Substitutions in a nanobody against a bacterial replication-associated protein

The target was a bacterial replication-associated protein ORF2/G2P domain-containing protein.

Target sequence: MSLQLYQTKVFVSGNVVEVYQYELPIARGYERSTSGISTSPDYDIDLETGEILSSPEDRKLSSRAQSNIRARNNLRRLALMNFTNKSKFLTLTTKENITDLEESNKHFKAFIRKLKKECKDESLKYLAVIEFQKRGAVHYHMLCNLPYVRVEKIRSLWRSVVGEGNIDLQRIDHVDNIGAYVIKYMTKEDADPRLIGKKMYQCSKGLTKPREVIGAEADKILSGLQQKGKKIAYSNSYRSKHLDCEVVYSEYNLDRQSNKNKL

Starting nanobody (both chains numbered sequentially): QVQLQESGGGLVQAGGSLRLSCAASGSSVRDNTMGWYRQAPGKEREFVAGISKRGYKLYADSVKGRFTISRDNDTVYLQMNSLKPEDTAVYYCAASVVERGPTVYLQPYWGQGTQVTVSS

Folding the sequences together gives this model.
Amino acid sequence: MSLQLYQTKVFVSGNVVEVYQYELPIARGYERSTSGISTSPDYDIDLETGEILSSPEDRKLSSRAQSNIRARNNLRRLALMNFTNKSKFLTLTTKENITDLEESNKHFKAFIRKLKKECKDESLKYLAVIEFQKRGAVHYHMLCNLPYVRVEKIRSLWRSVVGEGNIDLQRIDHVDNIGAYVIKYMTKEDADPRLIGKKMYQCSKGLTKPREVIGAEADKILSGLQQKGKKIAYSNSYRSKHLDCEVVYSEYNLDRQSNKNKL
Amino acid sequence: QVQLQESGGGLVQAGGSLRLSCAASGSSVRDNTMGWYRQAPGKEREFVAGISKRGYKLYADSVKGRFTISRDNDTVYLQMNSLKPEDTAVYYCAASVVERGPTVYLQPYWGQGTQVTVSS
């Protein structure tokens, strides 16, 4: 059993292309096999962030932070894959302080069932992030492919579940990165002790996943972007403790160059 | 700017040993990851071994247990033991440096290469 080593990784999420370039190769399949990249000294390594975990306590803390980062990145990419700026942005608020996230999520799921019935669409796509208010209230901000429904009807469905509450329904035609837009509302897991270990999102099943590419195929994608003169929308670097080396992140947004694509 | 100079290649019988050296010049190189790659005729360049600035070492599976990478200041070494005819290739020293301009990018630097030939 051999490791596939690579120095380039690409995520393609609709019109957004994310490129990771590593100073040293990283192993694909390290988390799925007994073979690993040899490092010295013996460390547990998070292959996605490159964090070197040197103690059981450090592993627990780093695992939570990295799990939060992975969840946010995954949701951002899912948003880009499954929704557009023609999707609706629905915010669900409550008047009562609901400090039990599990109870709040039961209300949310009940609302979704009622919304699906109202739309006659059991496969309604949605992606919701959770905002935890300082007073302990839970609010939901979601992308959804909702057909026309009167705002008053949506509000009544929500109120039938939570009693006192409100909704806001917005068009997002002006947004050119809907993944970043929705994620900005998501409360981080470590912002409040009551949230530790809790899932800060709710989404429909069966959302299309982004395309993840490594190695030679990833190199081809990057080379193609550069040959077509595509501009980098954002770039930065960070130090990977895993390899004690730098990682360069670059993001392309092909919507900002759509005029070149019309030909 | 970074300049890399390889030495130590040559012809050796199977089972023999060679020690490659890569001398680096430029103030930023000693603080960066360095490594060795090789390219046999008609094949793609492949990673052999790498060493981080703090001394973490990484090896391709095909050379584990036979090759050892090490570092002394601005010089990187590759000790190659139990050589096989399959190890015949041009060996390249490499370093990558993060450069910051209007965008951030990873700039690779390569040596000229040194030939290693392992006869059966």

All structures and binding outcomes here were computed, not measured.

Step 1 combined R54N, L58M, R100N and T103M. On the target, Arg54 had formed a salt bridge with Asp244, Leu58 had grazed Pro25, Arg100 had hydrogen-bonded to Ser237, and Thr103 had rested on Ile232. The set was predicted to destabilize the complex severely and was dropped. No reliable pose emerged. Removing two interacting arginines may have been costly, but neither was tested alone.

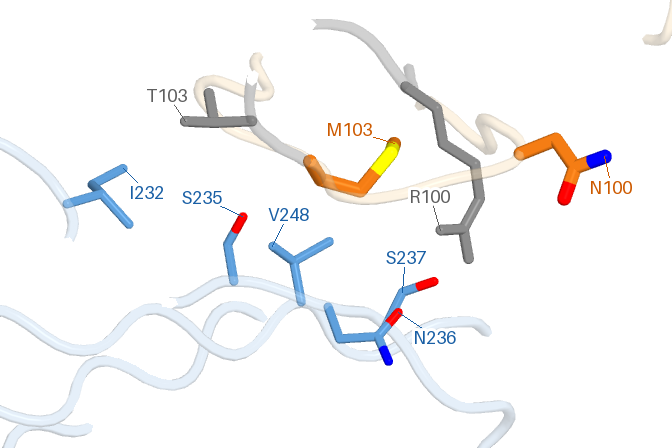
R100N and T103M overlaid on the earlier pose near Ile232 and Ser237, with old side chains gray, new ones orange and target residues blue. Only one of the repeated predictions is pictured each time, with dashes for its possible hydrogen bonds; the description keeps to bonds found in a majority of the models.

Step 2 tried T33G, Y56N, V104F and L106R. On the target, Thr33 had contacted Glu23 and Leu24; Tyr56, Asp244; Val104, Ser235, Asn236 and Val248; and Leu106, Gln21, Glu23 and Val248. This form was predicted to grip about as tightly, so the baseline stayed. The pose shifted, and Arg106 gained a salt bridge to target Glu246, while Gly33 lost its packing and Phe104 left target Val248. Gains and losses may have cancelled.

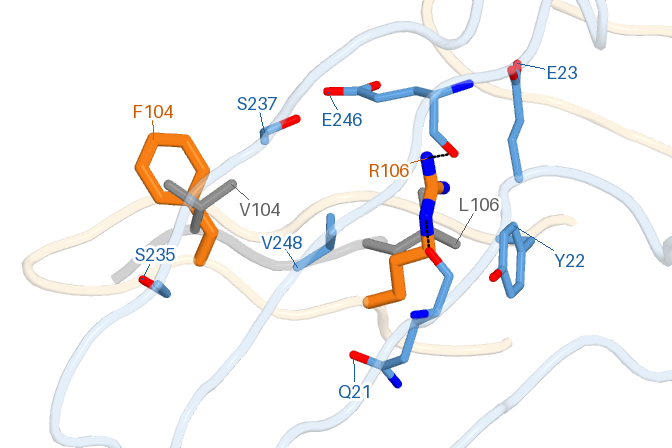
L106R and V104F with target Gln21, Glu23, Ser235 and Glu246.

Step 3 paired S96A and P108W in CDR3. Ser96 had sat against target Glu23, while Pro108 had no steady contact. The pair was predicted to strengthen binding greatly and became the baseline. Ala96 stayed against Glu23, Trp108 reached target Gln7, and binder Arg100 gained a salt bridge to target Glu246. The broad indole ring plausibly added buried surface, though the two substitutions cannot be separated.

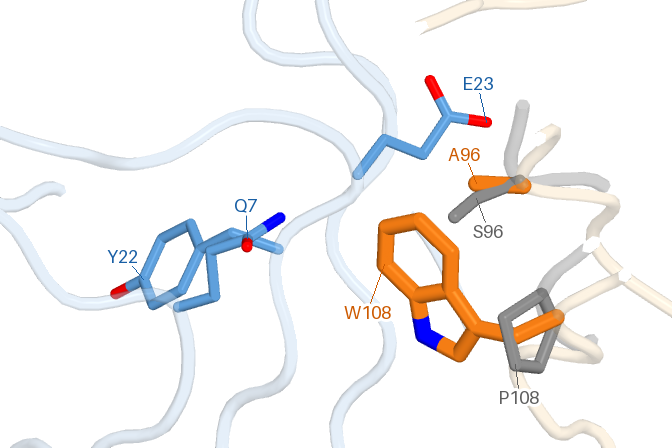
P108W and S96A with target Gln7, Tyr22 and Glu23.

Step 4 made M34I and R54K. Met34 had only brushed target Leu24, and Arg54 had been salt-bridged to target Asp244. The binder's modelled hold was essentially unchanged, and neither was kept. Ile34 remained peripheral, while Lys54 lay against Asp244 with a backbone hydrogen bond but no salt bridge. Binder Arg100 lost its bridge too, suggesting that neither ion pair was indispensable.

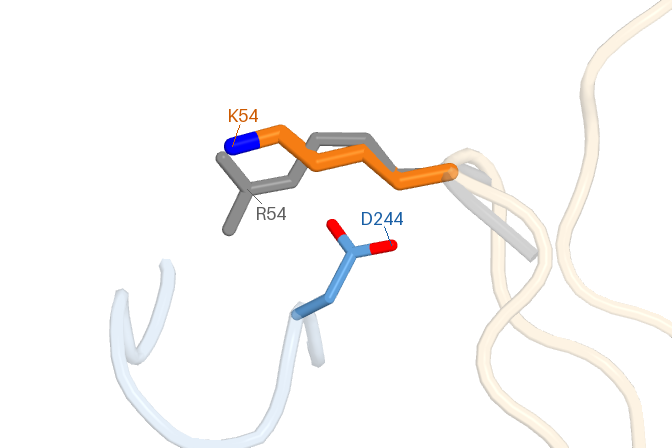
R54K beside target Asp244, with the old binder overlaid on the new pose.

Step 5 introduced K53R and Y56G in CDR2. Lys53 had been near the like-charged target Arg239, and Tyr56 had skimmed target Leu243 and Asp244. Predicted affinity moved downward, so the baseline stood. Arg53 formed a salt bridge to target Glu246 but remained near Arg239, and Gly56 made no lasting contact. Losing the ring, or loosening the loop with glycine, may have outweighed the new bridge.

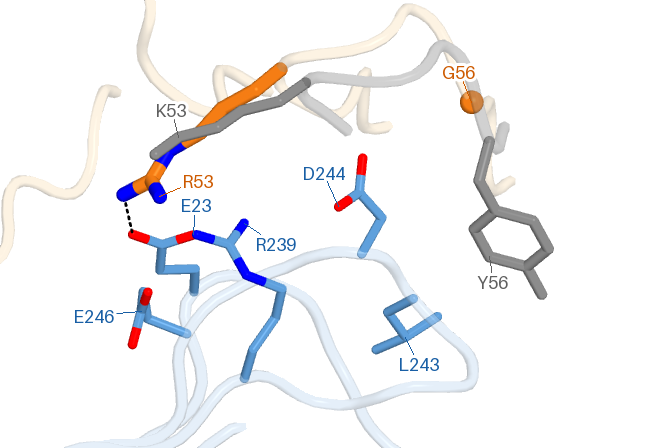
K53R and Y56G with target Arg239, Leu243, Asp244 and Glu246.

Step 6 brought in N32Y, E99L, T103N and Y105L. Asn32 and Glu99 had no steady contacts, Thr103 had grazed target Ile232 and Ser235, and Tyr105 had grazed target Val248. The combination improved predicted binding, and all four entered the baseline. Asn103 settled against Ile232, and framework Tyr37 gained packing on target Gln7. Leu105 remained marginal, and Tyr32 and Leu99 made no stable contact. These small changes explain little; an effect on loop shape is possible.

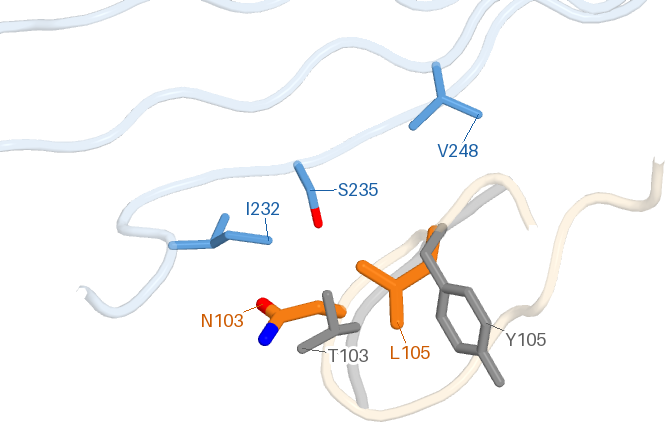
T103N and Y105L with target Ile232, Ser235 and Val248.

Step 7 enlarged two CDR3 valines with V98I and V104L. Val98 had lain against target Glu246 and Val248. Val104 had fitted against target Ser235, Asn236 and Val248, with a backbone hydrogen bond to Ser235. The computed complex was destabilized, and the pair was discarded. Ile98 kept its contacts, but Leu104 moved from Val248 toward target Ser237, and binder Arg100 lost its hydrogen bond to that serine. Leucine may have fitted this spot less neatly.

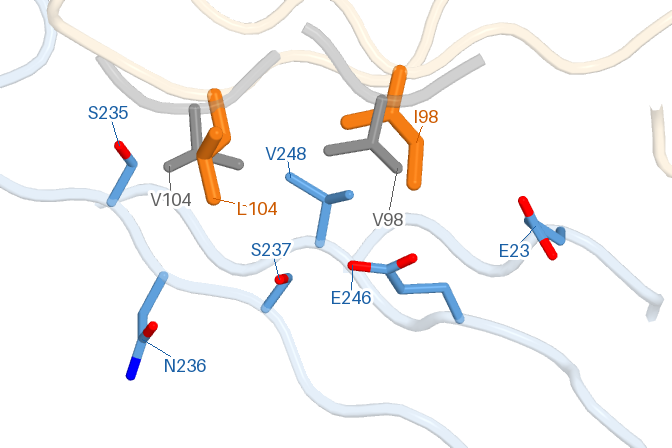
V104L and V98I with target Ser235, Ser237, Glu246 and Val248.

Step 8 tested R100G and L106I. Arg100 had engaged target Ser237 and Glu246, while Leu106 had covered target Gln21, Glu23 and Val248. This form was expected to grip far less tightly and was set aside. The complex could not be modelled confidently. Glycine removes the arginine's polar contacts, and isoleucine branches closer to the backbone than leucine, so either could have contributed.

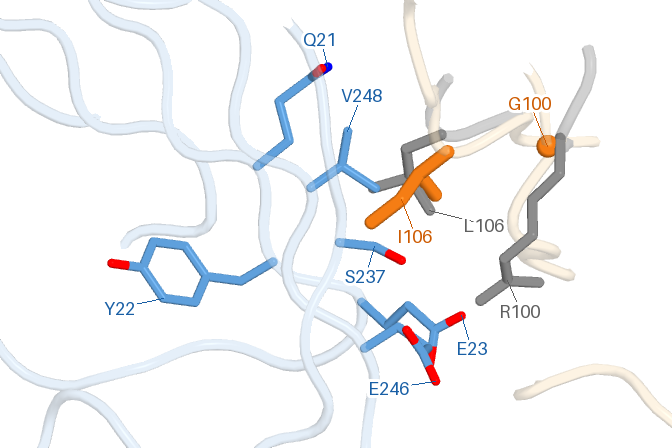
L106I and R100G overlaid on the earlier pose near target Gln21, Glu23, Ser237 and Glu246.

Step 9 combined S52M and L105M. Ser52 had hydrogen-bonded to target Asp244, while Leu105 had lightly touched target Ile232 and Val248. The pair was predicted to weaken binding sharply, leaving the baseline in place. Met52 contacted target Leu24, Leu243 and Cys245 instead, and Met105 only brushed Val248. The extra nonpolar packing probably could not replace a small hydroxyl partner for the aspartate.

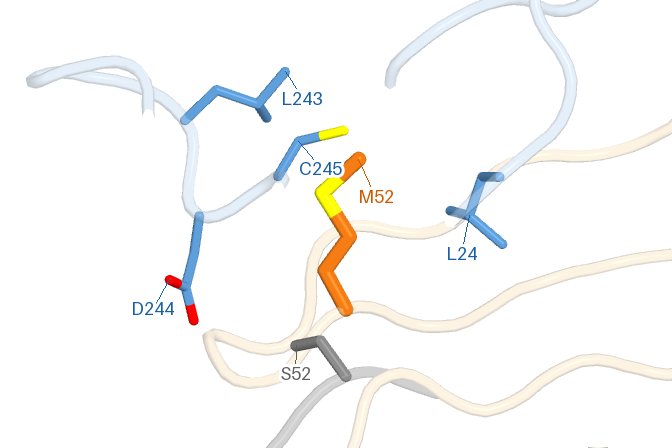
S52M with target Leu24, Leu243, Asp244 and Cys245.

Step 10 made L105F and L106M, replacing one leucine at the edge of target Ile232 and Val248 and another seated on target Gln21, Glu23 and Val248. The predicted hold was weaker, and the baseline kept both leucines. Met106 preserved those contacts and added target Tyr22, while Phe105 lost the slight touch on Ile232. The contacts offer no clear explanation.

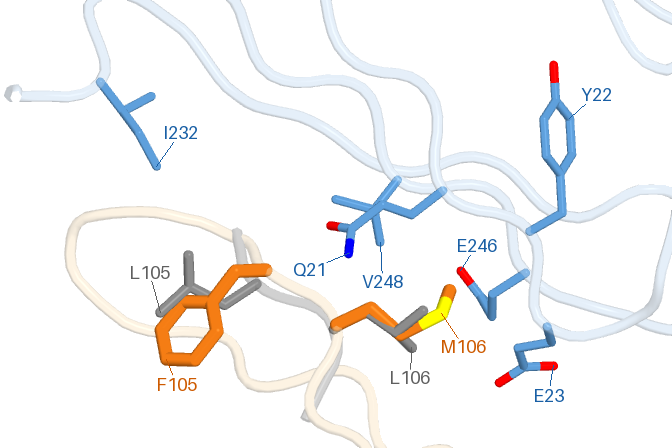
L106M and L105F with target Gln21, Tyr22, Ile232 and Val248.

Step 11 paired L58W with V104T. Leu58 had rested on target Pro25, and Val104 on target Ser235, Asn236 and Val248. Modelled affinity fell steeply, and neither was adopted. The pose shifted, with Trp58 lying on target Leu24 and Leu243. Thr104 kept the backbone hydrogen bond to Ser235 but packed only against Val248. The bulky tryptophan may have pushed the binder out of position.

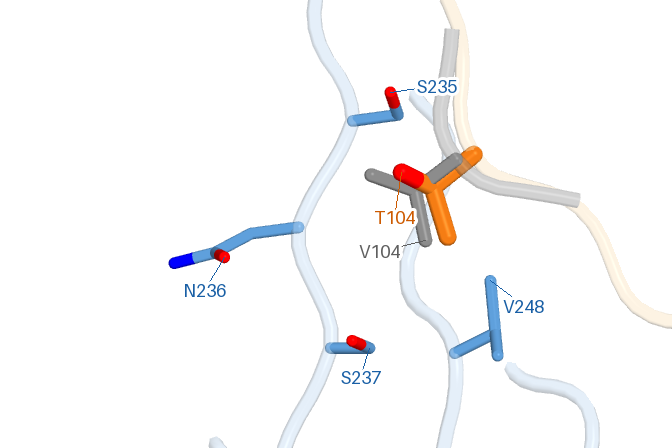
V104T with target Ser235, Asn236 and Val248.

Step 12 tried L58V, V98I, V104T and L105W. On the target, Leu58 had contacted Pro25; Val98, Glu246 and Val248; Val104, Ser235, Asn236 and Val248; and Leu105, faintly, Ile232 and Val248. The set impaired predicted binding and was not kept. Val58 traded Pro25 for target Leu24, Ile98 lost Val248, and Trp105 stayed marginal. Thr104 retained all of valine's contacts, hinting that threonine alone had not caused the previous step's shift.

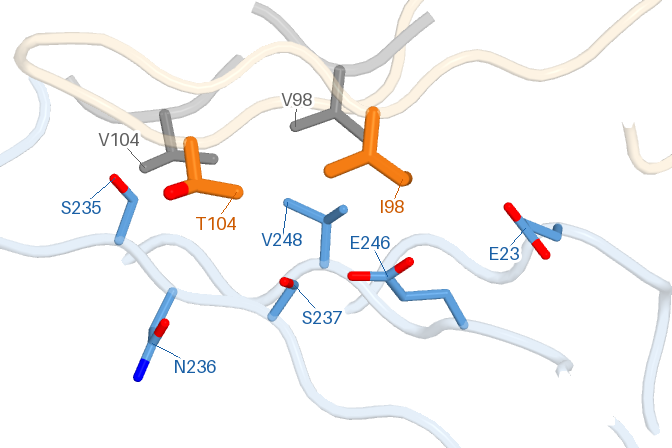
V104T and V98I with target Ser235, Asn236, Glu246 and Val248.

Step 13 introduced G55D and W108F. Gly55 had no steady contact, and Trp108 lay against target Glu23 in this baseline. The computed stability of the complex was about the same, so the baseline remained. Asp55 found no partner, and Phe108 kept the Glu23 contact, suggesting that a smaller aromatic ring could serve here.

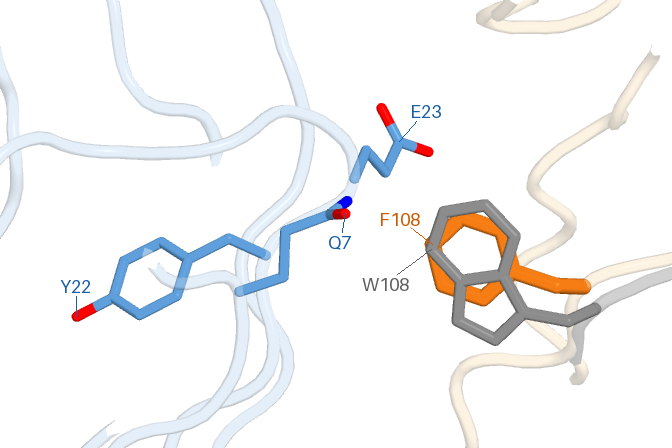
W108F with target Gln7, Tyr22 and Glu23.

Step 14 made T33P and L106I. Thr33 had hydrogen-bonded to target Glu23 and leaned on Leu24, while Leu106 had spanned target Gln21, Glu23 and Val248. This form was predicted to grip much less tightly and was rejected. No trustworthy pose was found. Proline lacks both threonine's hydroxyl and the backbone NH, but L106I had now appeared in two such variants, so it was also suspect.

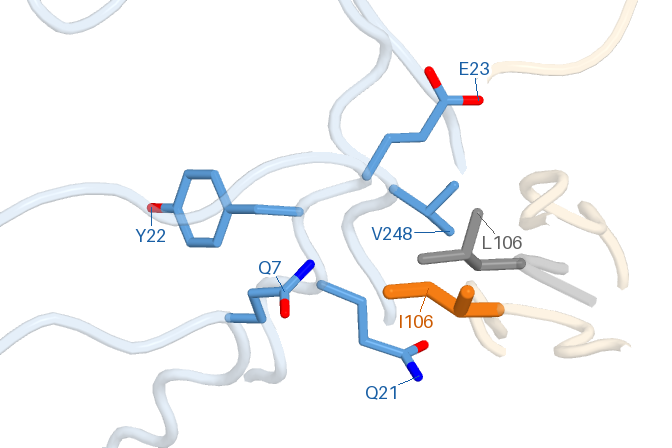
L106I overlaid on the earlier pose near target Gln21, Glu23 and Val248.

The best design overall came from step 6 and carried N32Y, S96A, E99L, T103N, Y105L and P108W. It was predicted to bind far better than the starting nanobody, with moderate confidence in the modelled interface.

Final sequence: QVQLQESGGGLVQAGGSLRLSCAASGSSVRDYTMGWYRQAPGKEREFVAGISKRGYKLYADSVKGRFTISRDNDTVYLQMNSLKPEDTAVYYCAAAVVLRGPNVLLQWYWGQGTQVTVSS

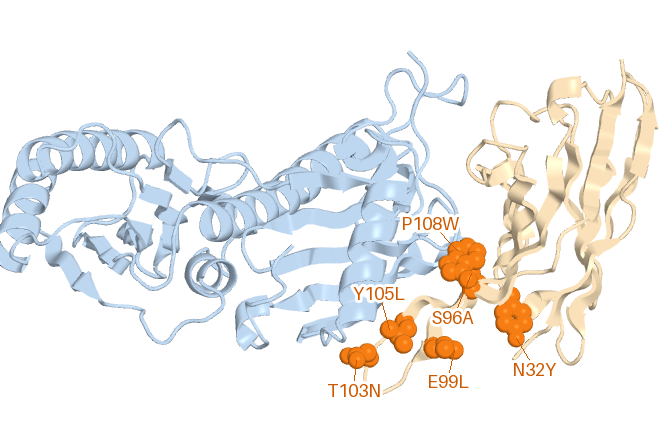
The final complex, with the target pale blue, the binder pale orange and the changed side chains as orange spheres.

The predictions favor a binder whose CDR3 lays compact nonpolar side chains on the target's strands: Val98 and Val104 around target Val248, Leu106 across target Gln21 and Glu23, and Ala96 with an aromatic residue at 108 beside Glu23. They also favor polar partners, with Thr33 for target Glu23, Ser52 for Asp244, Arg100 for Ser237 and Glu246, and framework Tyr37 for Gln7. Binder Tyr56 covered target Leu243 and Asp244, Phe47 and Leu58 covered Pro25, and Asn103 met Ile232.

Variants with bulk at binder positions 52 or 58, proline at 33, glycine at 56, isoleucine at 98 or 106, or no arginine at 100 were all predicted to bind worse. Every step changed several residues, so these are cautions about combinations, and an added contact or salt bridge did not by itself signal a better design.